# Swapping residues in an antibody against the von Hippel-Lindau protein

We start with an antibody Fv, a heavy and a light variable domain, set against strands and loops of the von Hippel-Lindau disease tumor suppressor from cartilaginous fish.

The target: MPEDVSGRPGEAAPLGPLRSHDSCEPSYVTFCNCTGRSVKPVWINYRGEPVPYSTMAAQSGRRMTTYFGHPWMFRDAVSDDRLLVNGHEVFVPPTGQVNEIGQPCYIMVKITIPVYTLKERCLQVVRSLVKREDYRNLEIVGSLYDELEDQPQILKDLERIQKQLAEREETLADRESP

The starting design: VH: QVQLQESGAEVMKPGASVKISCKATGYDVTDFLHEWVKQRPGHGLEWIGEIFIKRGWTYYNEKFKGKATFTADTSSNTAYMQLSSLTSEDSAVYYCARHTLGDYYWGQGTTLTVSS VL: DIELTQSPATLSVTPGDSVSLSCRASQSIFDDLHWYQQKSHESPRLLIKYTDDLESGIPSRFSGSGSGTDFTLSINSVETEDFGMYFCQQGSDLTFTFGGGTKLEIK

Folding the sequences together gives this model.
């Protein structure tokens, strides 16, 4: 939400189990953009909503204080293509650590490109060269128009993840009655 | 509503100690990382260090080790910075600030004057 | 510690002029350079984070550029409310440091 980027719990229920919690134990990370893309870090707030942070340039690093259990996702800043963080779609920072003299210990968190199929890579290239309103003017197989128009969107991916996690929680709750 | 209210201006003699307060309103002071910053005319801003009260984690800029000590009183929801062995170089405005992913709140500043 | 050197120390301009403020780091800080504005008797105000990302609510006449060790804050067509102190700050090291500041004043 633009007006409330924190998304603090209140009268509205969280969108799903993937969310930040009120406790803000620091977790010290260095996000490393190991891609040739501009990367948008996205914090998942207390209501489970995506909150974008400043874009990271290709091959750059960003030292951050984040918080234990506060989930992050990473997207191509231009196309919203899904990227990986330490090989996964979501990064959940661990408990922070300090050394013997109290200095924060920063852990490396790598952002990388997933292995795209040839078709998906081709769709990405077409989307980068052709405006959305012009997709159906291309002389291509008709089924590809729908695929081009089905652009990457973080909200679609987040909804899928929220549903998967909600289903796992239901399964675990059923097991509590052995 | 998040607010940080610092203690009022202080006039101190050399060699004394002073304790500057930073009262948090609208949140639990133990749940967030707090930072302290010094500003002297003509010297810009200097980061003093940070505290995470819940875990007792403190980290000081090397320049301020032995000068500054961070403490807190959780019952009054207040962070403190004590400055020891005051000299005229400690005359400055001191800010406390709260760091989060969504925001960065600053206190209004505490003016410290150290004079004979 | 990473030293940040700001220049010039004072910049006297007429409203409507365009200006550039320089910040140089003693070692590479990648893009981890932030700009603050401070008016008399006020707390600092974040203008730009990570070199070129304008903070919400900051006028578009402000912009940032640079990388590595050399960074610039630009103000296109200075307005009277823009006069004051400007500080750069790096977050690349465990100990955050600020530049000495540039005073923007009316000519």
């Amino acid at each position: 939400m633009p007006e409330d980027v924190s998304g603090r719990p209140g009268e509205a229920a969280p969108l799903g189990p993937l969310r930040s919690h009120d406790s803000c134990e620091p977790s010290y990370v260095t996000f490393c953009n190991c891609t040739g893309r501009s990367v948008k870090p996205v914090w998942i707030n207390y209501r489970g909503e995506p909150v974008p942070y400043s874009t990271m340039a290709a091959q750059s690093g960003r030292r951050m204080t984040t918080y234990f259990g506060h989930p992050w996702m990473f997207r191509d800043a231009v196309s919203d293509d899904r990227l990986l963080v330490n090989g996964h779609e979501v990064f959940v920072p661990p408990t922070g650590q300090v050394n013997e003299i109290g200095q924060p210990c920063y852990i490396m968190v790598k952002i990388t490109i997933p292995v795209y199929t040839l078709k998906e890579r081709c769709l990405q290239v077409v989307r980068s060269l052709v405006k959305r309103e012009d997709y159906r003017n291309l002389e291509i197989v008709g089924s590809l128009y729908d695929e081009l128009e089905d652009q990457p969107q973080i909200l679609k991916d987040l909804e899928r993840i929220q549903k998967q996690l909600a289903e796992r929680e239901e399964t675990l709750a059923d097991r509590e009655s052995p | 509503q998040v607010q940080l209210q610092e203690s009022g201006a202080e006039v101190m003699k050399p060699g004394a100690s002073v304790k500057i307060s930073c009262k948090a309103t609208g949140y639990d002071v133990t749940d967030f990382l707090h930072e302290w910053v010094k500003q002297r005319p003509g010297h810009g801003l200097e980061w003093i260090g940070e505290i995470f009260i819940k875990r007792g984690w403190t980290y000081y800029n090397e320049k301020f080790k032995g000068k500054a000590t961070f403490t807190a009183d959780t019952s009054s929801n207040t962070a403190y910075m004590q400055l020891s062995s005051l000299t005229s170089e400690d005359s400055a405005v001191y800010y406390c600030a709260r760091h989060t992913l969504g925001d960065y709140y600053w206190g209004q500043g505490t003016t410290l004057t150290v004079s004979s | 510690d990473i030293e940040l050197t700001q220049s010039p120390a004072t910049l006297s301009v007429t409203p409507g002029d365009s200006v550039s403020l320089s910040c140089r780091a003693s070692q590479s800080i990648f893009d981890d350079l932030h700009w603050y504005q401070q008016k008399s008797h006020e707390s600092p105000r974040l203008l730009i984070k990570y070199t070129d990302d304008l903070e919400s609510g900051i006028p578009s006449r402000f912009s940032g550029s640079g990388s590595g060790t050399d960074f610039t804050l630009s103000i296109n067509s200075v307005e009277t409310e823009d006069f004051g102190m400007y500080f750069c700050q790096q977050g690349s090291d465990l100990t955050f440091t600020f530049g000495g500041g540039t005073k923007l004043e009316i000519k």

Numbering runs sequentially along each chain. Heavy-chain Leu101, in CDR-H3, nestles among target Trp43, Tyr53, Thr66, Tyr67 and Trp72. In CDR-H2, heavy-chain Phe52, Trp57 and Tyr59 lay their rings against the target, while heavy-chain Arg55 forms a salt bridge with target Glu25. The light chain meets the target around its Ser54, Arg62, Arg63, Gln103 and Tyr106.

Every structure and change in binding here is computed, not measured. Each variant is built on the baseline, the best design so far, and compared with it.

1. Heavy-chain R55G + light-chain D53L versus the baseline: a large predicted binding advantage to the baseline. Glycine removes the CDR-H2 side chain that pairs with target Glu25, and leucine in CDR-L2 cannot reproduce an aspartate's polar contact with target Ser54. The variant cannot be placed reliably, so either loss may be responsible.

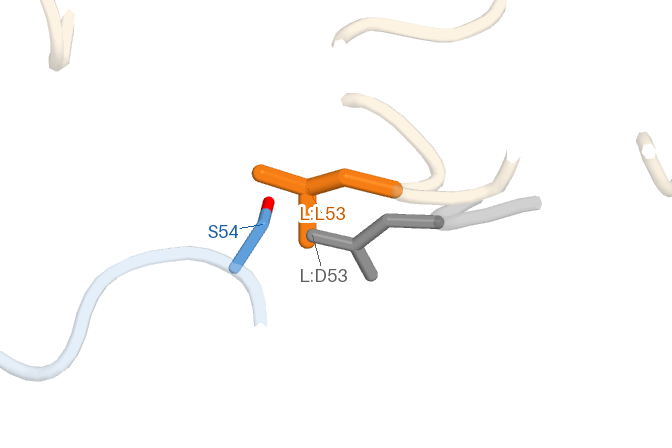
Light-chain D53L by target Ser54, overlaid on the earlier design's pose, with the old side chain gray, the new one orange and the target blue. Here and below, any dashes link polar atoms that lie close in one sampled model; a bond that most other predictions lack is treated as absent in the text.

2. The predicted consequence of heavy-chain F32Y + L101M is roughly preserved binding. Tyrosine in CDR-H1 rests against target Cys24 as phenylalanine does. Methionine occupies leucine's aromatic pocket, although a backbone hydrogen bond to target Tyr53 disappears. A flexible hydrophobic side chain seems acceptable there, but we keep the baseline.

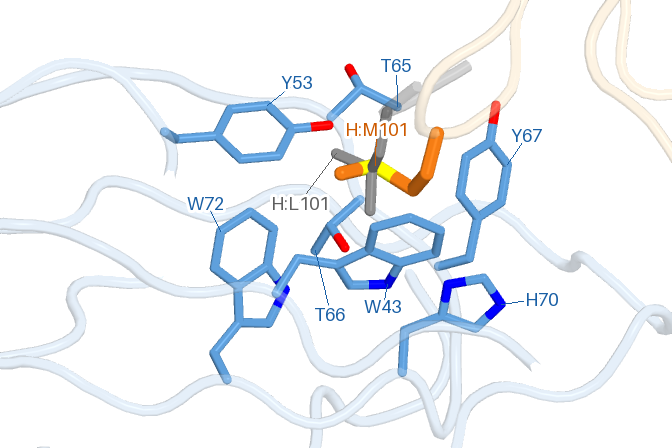
Heavy-chain L101M among target Trp43, Tyr53, Tyr67 and Trp72.

3. The interaction made by the heavy-chain Y59A + L101V variant is predicted to lose much strength against the baseline. Alanine deletes the ring lying against target Gln103 and Pro104, while valine, shorter and branched near the backbone, probably reaches less deeply into the aromatic pocket. No dependable pose emerges, and we cannot separate the two effects.

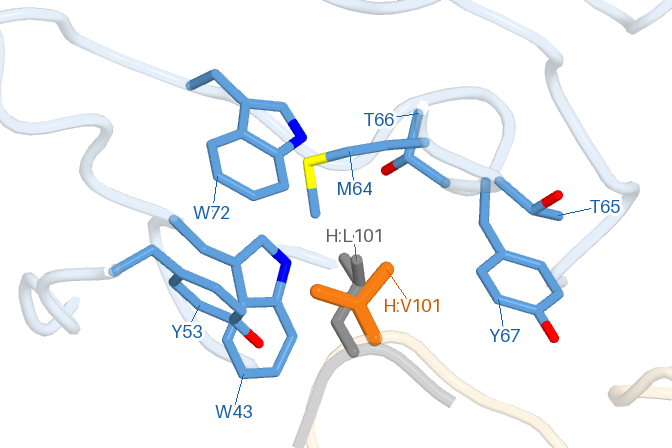
Heavy-chain L101V among target Trp43, Tyr53, Tyr67 and Trp72.

4. With heavy-chain F52L + H99T in place, predicted binding falls steeply. In the baseline, heavy-chain Phe52 covers target Cys24, Glu25 and Pro26, and His99 of CDR-H3 makes a backbone hydrogen bond with target Tyr67. The smaller replacements may cover less surface or shift the loops, though the variant's placement is too uncertain to tell.

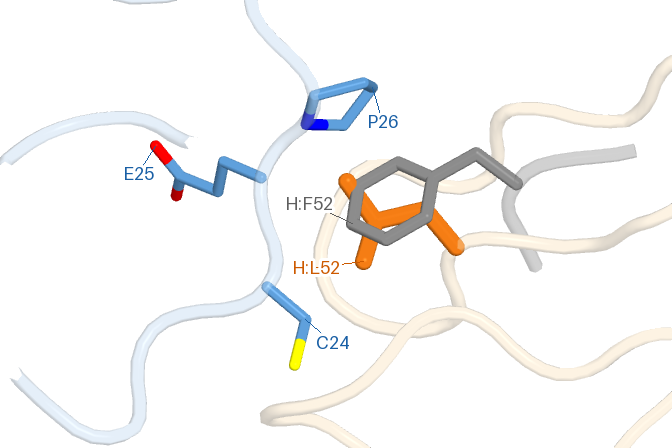
Heavy-chain F52L beside target Cys24, Glu25 and Pro26.

5. The heavy-chain F52E + L101P variant is expected to bind far less avidly than the baseline. Glutamate puts a charge where a ring meets target Pro26. Proline constrains CDR-H3 and lacks an amide hydrogen, which could cost both the pocket fit and the backbone hydrogen bond to target Tyr53. Without a trustworthy pose, these remain inferences.

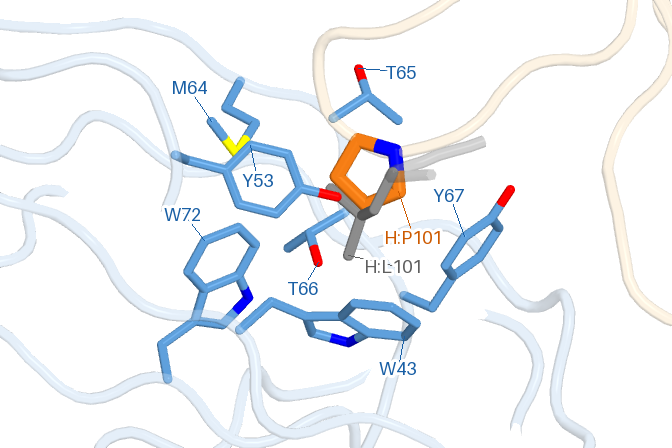
Heavy-chain L101P among target Trp43, Tyr53, Tyr67 and Trp72.

6. Heavy-chain W57Y + light-chain L94Q versus the baseline: advantage to the baseline in predicted binding. The tryptophan spans target Pro26, Gly96 and Val98, and the CDR-L3 leucine leans on target Gln103 and Tyr106. A smaller ring and a polar amide plausibly suit these surfaces less well, but the new contacts are unresolved.

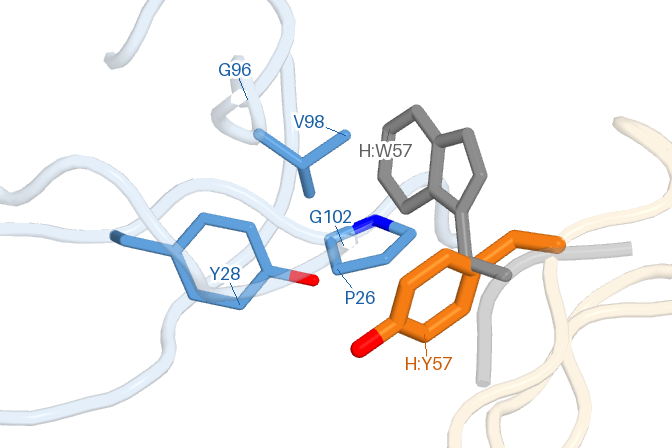
Heavy-chain W57Y near target Pro26, Gly96 and Val98.

7. The computed consequence of heavy-chain L33R + G102D is weakened binding. Leu33 of CDR-H1 only grazes target Tyr28 and Thr65, as Gly102 of CDR-H3 does target Tyr53. Both swaps add bulk and charge close to the target, and either might be hard to accommodate. The variant has no reliable pose to settle the question.

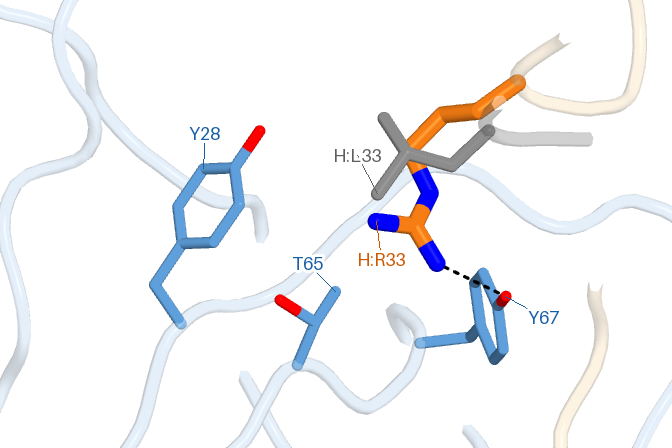
Heavy-chain L33R near target Tyr28, Thr65 and Tyr67.

8. The modelled interaction of the heavy-chain F52L + light-chain D53E variant loses a great deal of strength against the baseline. Its placement is again uncertain. The longer glutamate may disturb the hydrogen bond to target Ser54. A second large loss involving F52L suggests that the ring over target Cys24 to Pro26 matters, although neither variant isolates it.

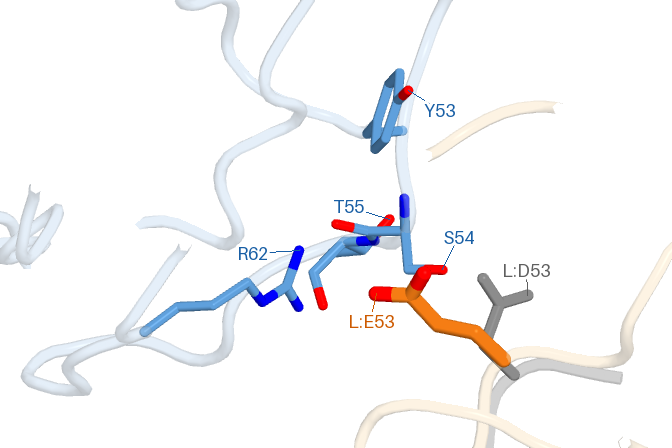
Light-chain D53E, overlaid on the earlier design's pose, near target Tyr53, Ser54, Thr55 and Arg62.

9. With heavy-chain W57L + light-chain K49N in place, predicted binding stays about level. Leucine keeps target Val98 but lets go of Pro26 and Gly96, while heavy-chain Arg55 gains a hydrogen bond to the target's Gly96 backbone, perhaps compensating. The framework asparagine, like the lysine, merely brushes the target around Ser54. The baseline stands.

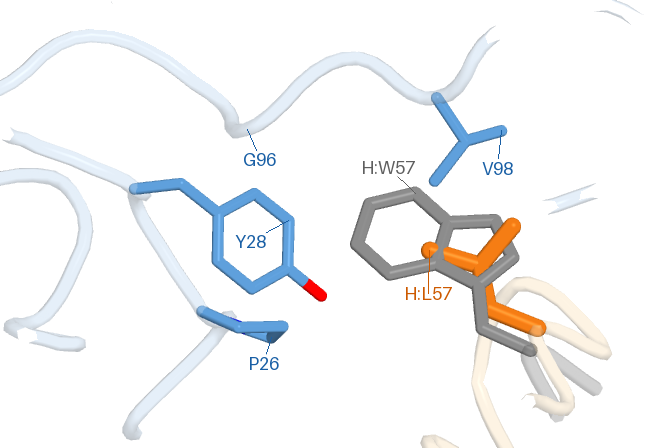
Heavy-chain W57L near target Pro26, Tyr28, Gly96 and Val98.

10. The heavy-chain D31A + light-chain G91N variant is expected to bind much as the baseline does. In CDR-H1, a faint contact with target Cys24 becomes a hydrogen bond between backbones. In CDR-L3, a faint contact with target Arg63 fades. These changes may be minor or may cancel, and neither swap is kept.

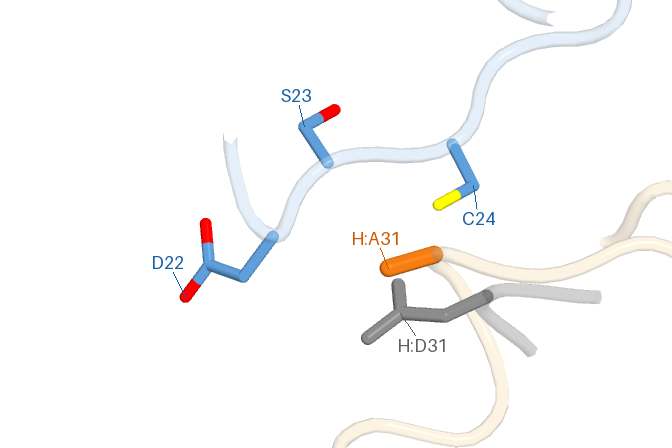
Heavy-chain D31A beside target Asp22, Ser23 and Cys24.

11. Heavy-chain R55D + light-chain D93P versus the baseline: predicted binding strongly favors the baseline. Aspartate would face target Glu25 with a like charge, and proline may distort CDR-L3 where it skims target Arg63. No pose is dependable. Both variants lacking heavy-chain Arg55 fare badly, which hints that its salt bridge matters, but each carries another swap.

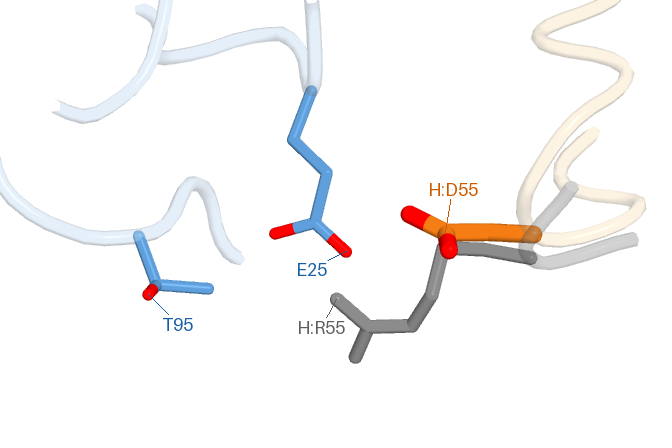
Heavy-chain R55D, overlaid on the earlier design's pose, near target Glu25 and Thr95.

12. The predicted consequence of heavy-chain G102D + light-chain F30W is greatly strengthened binding. In CDR-L1, where phenylalanine has no lasting contact, the larger tryptophan reaches target Gln59, Ser60 and Gly61. The aspartate settles against target Trp43. Elsewhere, heavy-chain Glu50 gains a hydrogen bond to target Tyr28, and light-chain Leu94 leaves target Gln103. Both swaps enter the baseline, with the credit unassigned. Since G102D also appears in variant 7, L33R now looks the likelier problem there.

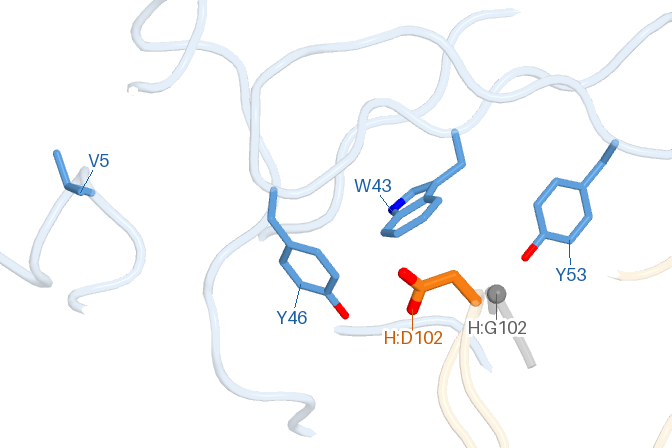
Heavy-chain G102D near target Val5, Trp43, Tyr46 and Tyr53.

13. The interaction made by the heavy-chain D31N + light-chain L94I variant is predicted to keep roughly the new baseline's strength. Asparagine retains the aspartate's present contact with target Ser23 and backbone hydrogen bond with target Cys24, so the charge seems dispensable. Isoleucine sits more loosely than leucine against target Arg63 and Tyr106, at no evident cost. We keep neither.

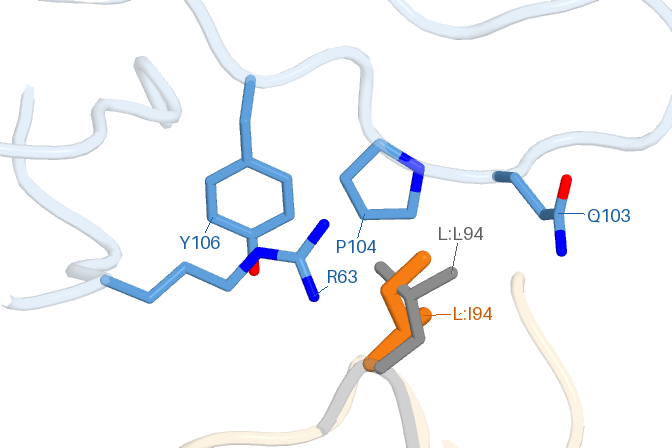
Light-chain L94I near target Arg63, Gln103, Pro104 and Tyr106.

14. With light-chain D52S + G91S in place, predicted binding rises. The swapped residues' own contacts do not explain it: Ser52 of CDR-L2 gives up a hydrogen bond to target Ser54, and Ser91 of CDR-L3, like glycine, hardly meets target Arg63. However, light-chain Asp32 gains a hydrogen bond to that arginine's backbone, so the loops may settle more favorably. This becomes the baseline.

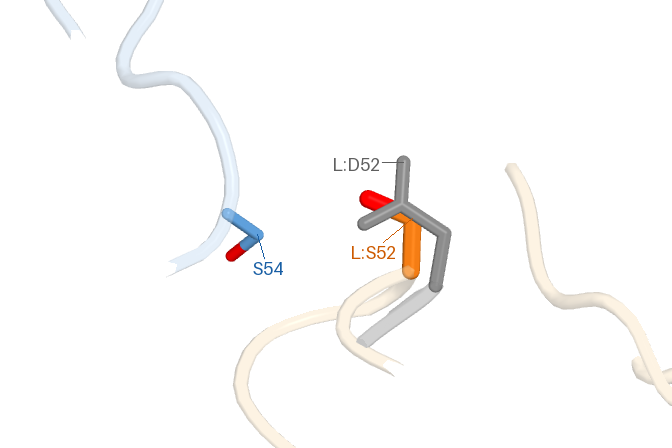
Light-chain D52S beside target Ser54.

15. The light-chain D32N + S92Y variant is expected to bind more avidly than the baseline. Both positions keep their backbone-mediated hydrogen bonds with target Arg63. The CDR-L1 asparagine now also lies against target Arg62 and Arg63, the CDR-L3 tyrosine against Arg63, and light-chain Leu94 picks up target Pro104. Closer packing may outweigh losing a negative charge near the arginines. We carry both swaps forward.

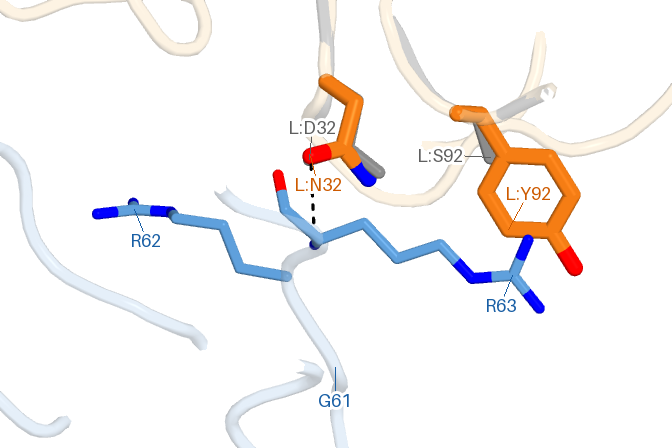
Light-chain D32N + S92Y beside target Gly61, Arg62 and Arg63.

16. Heavy-chain D31N + light-chain K49D versus the baseline: about a tie in predicted binding. Asparagine again preserves the contacts with target Ser23 and Cys24. The shorter framework aspartate loosens lysine's contact with target Tyr53, and light-chain Asp53 loses its hydrogen bond to the target's Ser54 backbone. Heavy-chain His99 settles against target Tyr67, possibly offsetting this. The baseline stays.

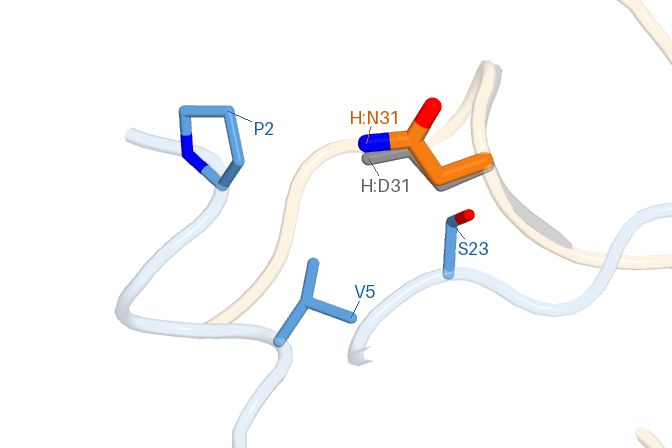
Heavy-chain D31N near target Pro2, Val5 and Ser23.

The best design overall is variant 15, predicted to bind far better than the start, with a confidently modelled interface. It carries heavy-chain G102D and light-chain F30W + D32N + D52S + G91S + S92Y.

Its sequence: VH: QVQLQESGAEVMKPGASVKISCKATGYDVTDFLHEWVKQRPGHGLEWIGEIFIKRGWTYYNEKFKGKATFTADTSSNTAYMQLSSLTSEDSAVYYCARHTLDDYYWGQGTTLTVSS VL: DIELTQSPATLSVTPGDSVSLSCRASQSIWDNLHWYQQKSHESPRLLIKYTSDLESGIPSRFSGSGSGTDFTLSINSVETEDFGMYFCQQSYDLTFTFGGGTKLEIK

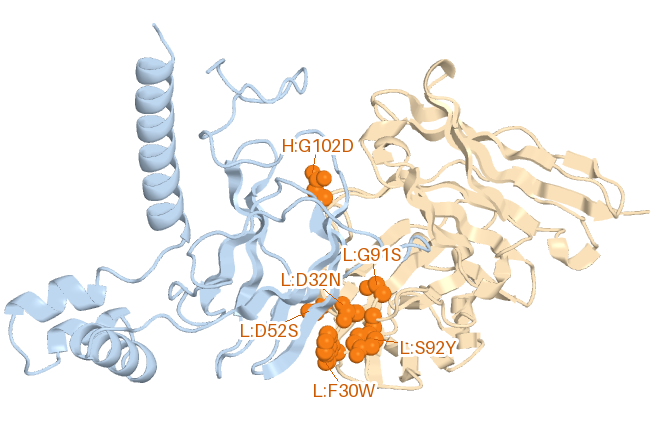
The whole final complex, with the target pale blue, the binder pale orange and side chains that differ from the start as orange spheres.

So what does this target want? Because the swaps come in pairs, preferences at single positions are inferences. On the heavy chain, the predictions favor leucine or methionine at 101 for the pocket of target Trp43, Tyr53, Tyr67 and Trp72. They favor keeping heavy-chain Phe52 over target Pro26, Arg55 opposite target Glu25, Tyr59 against target Gln103 and Pro104, and His99 by target Tyr67. Heavy-chain position 31, which bonds through its backbone, is permissive, and 57 appears to accept leucine as well as tryptophan.

The predicted gains come from building around that core. Light-chain Trp30 reaches the target's Gly61 region, introduced alongside heavy-chain Asp102 at target Trp43. Small serines suit light-chain positions 52 and 91, while a neutral amide at 32 and an aromatic ring at 92 add contact along target Arg62 and Arg63.

The predictions disfavor variants with valine or proline at heavy-chain 101, without the rings at heavy-chain 52 or 59, without the positive charge facing target Glu25, or with arginine at heavy-chain 33.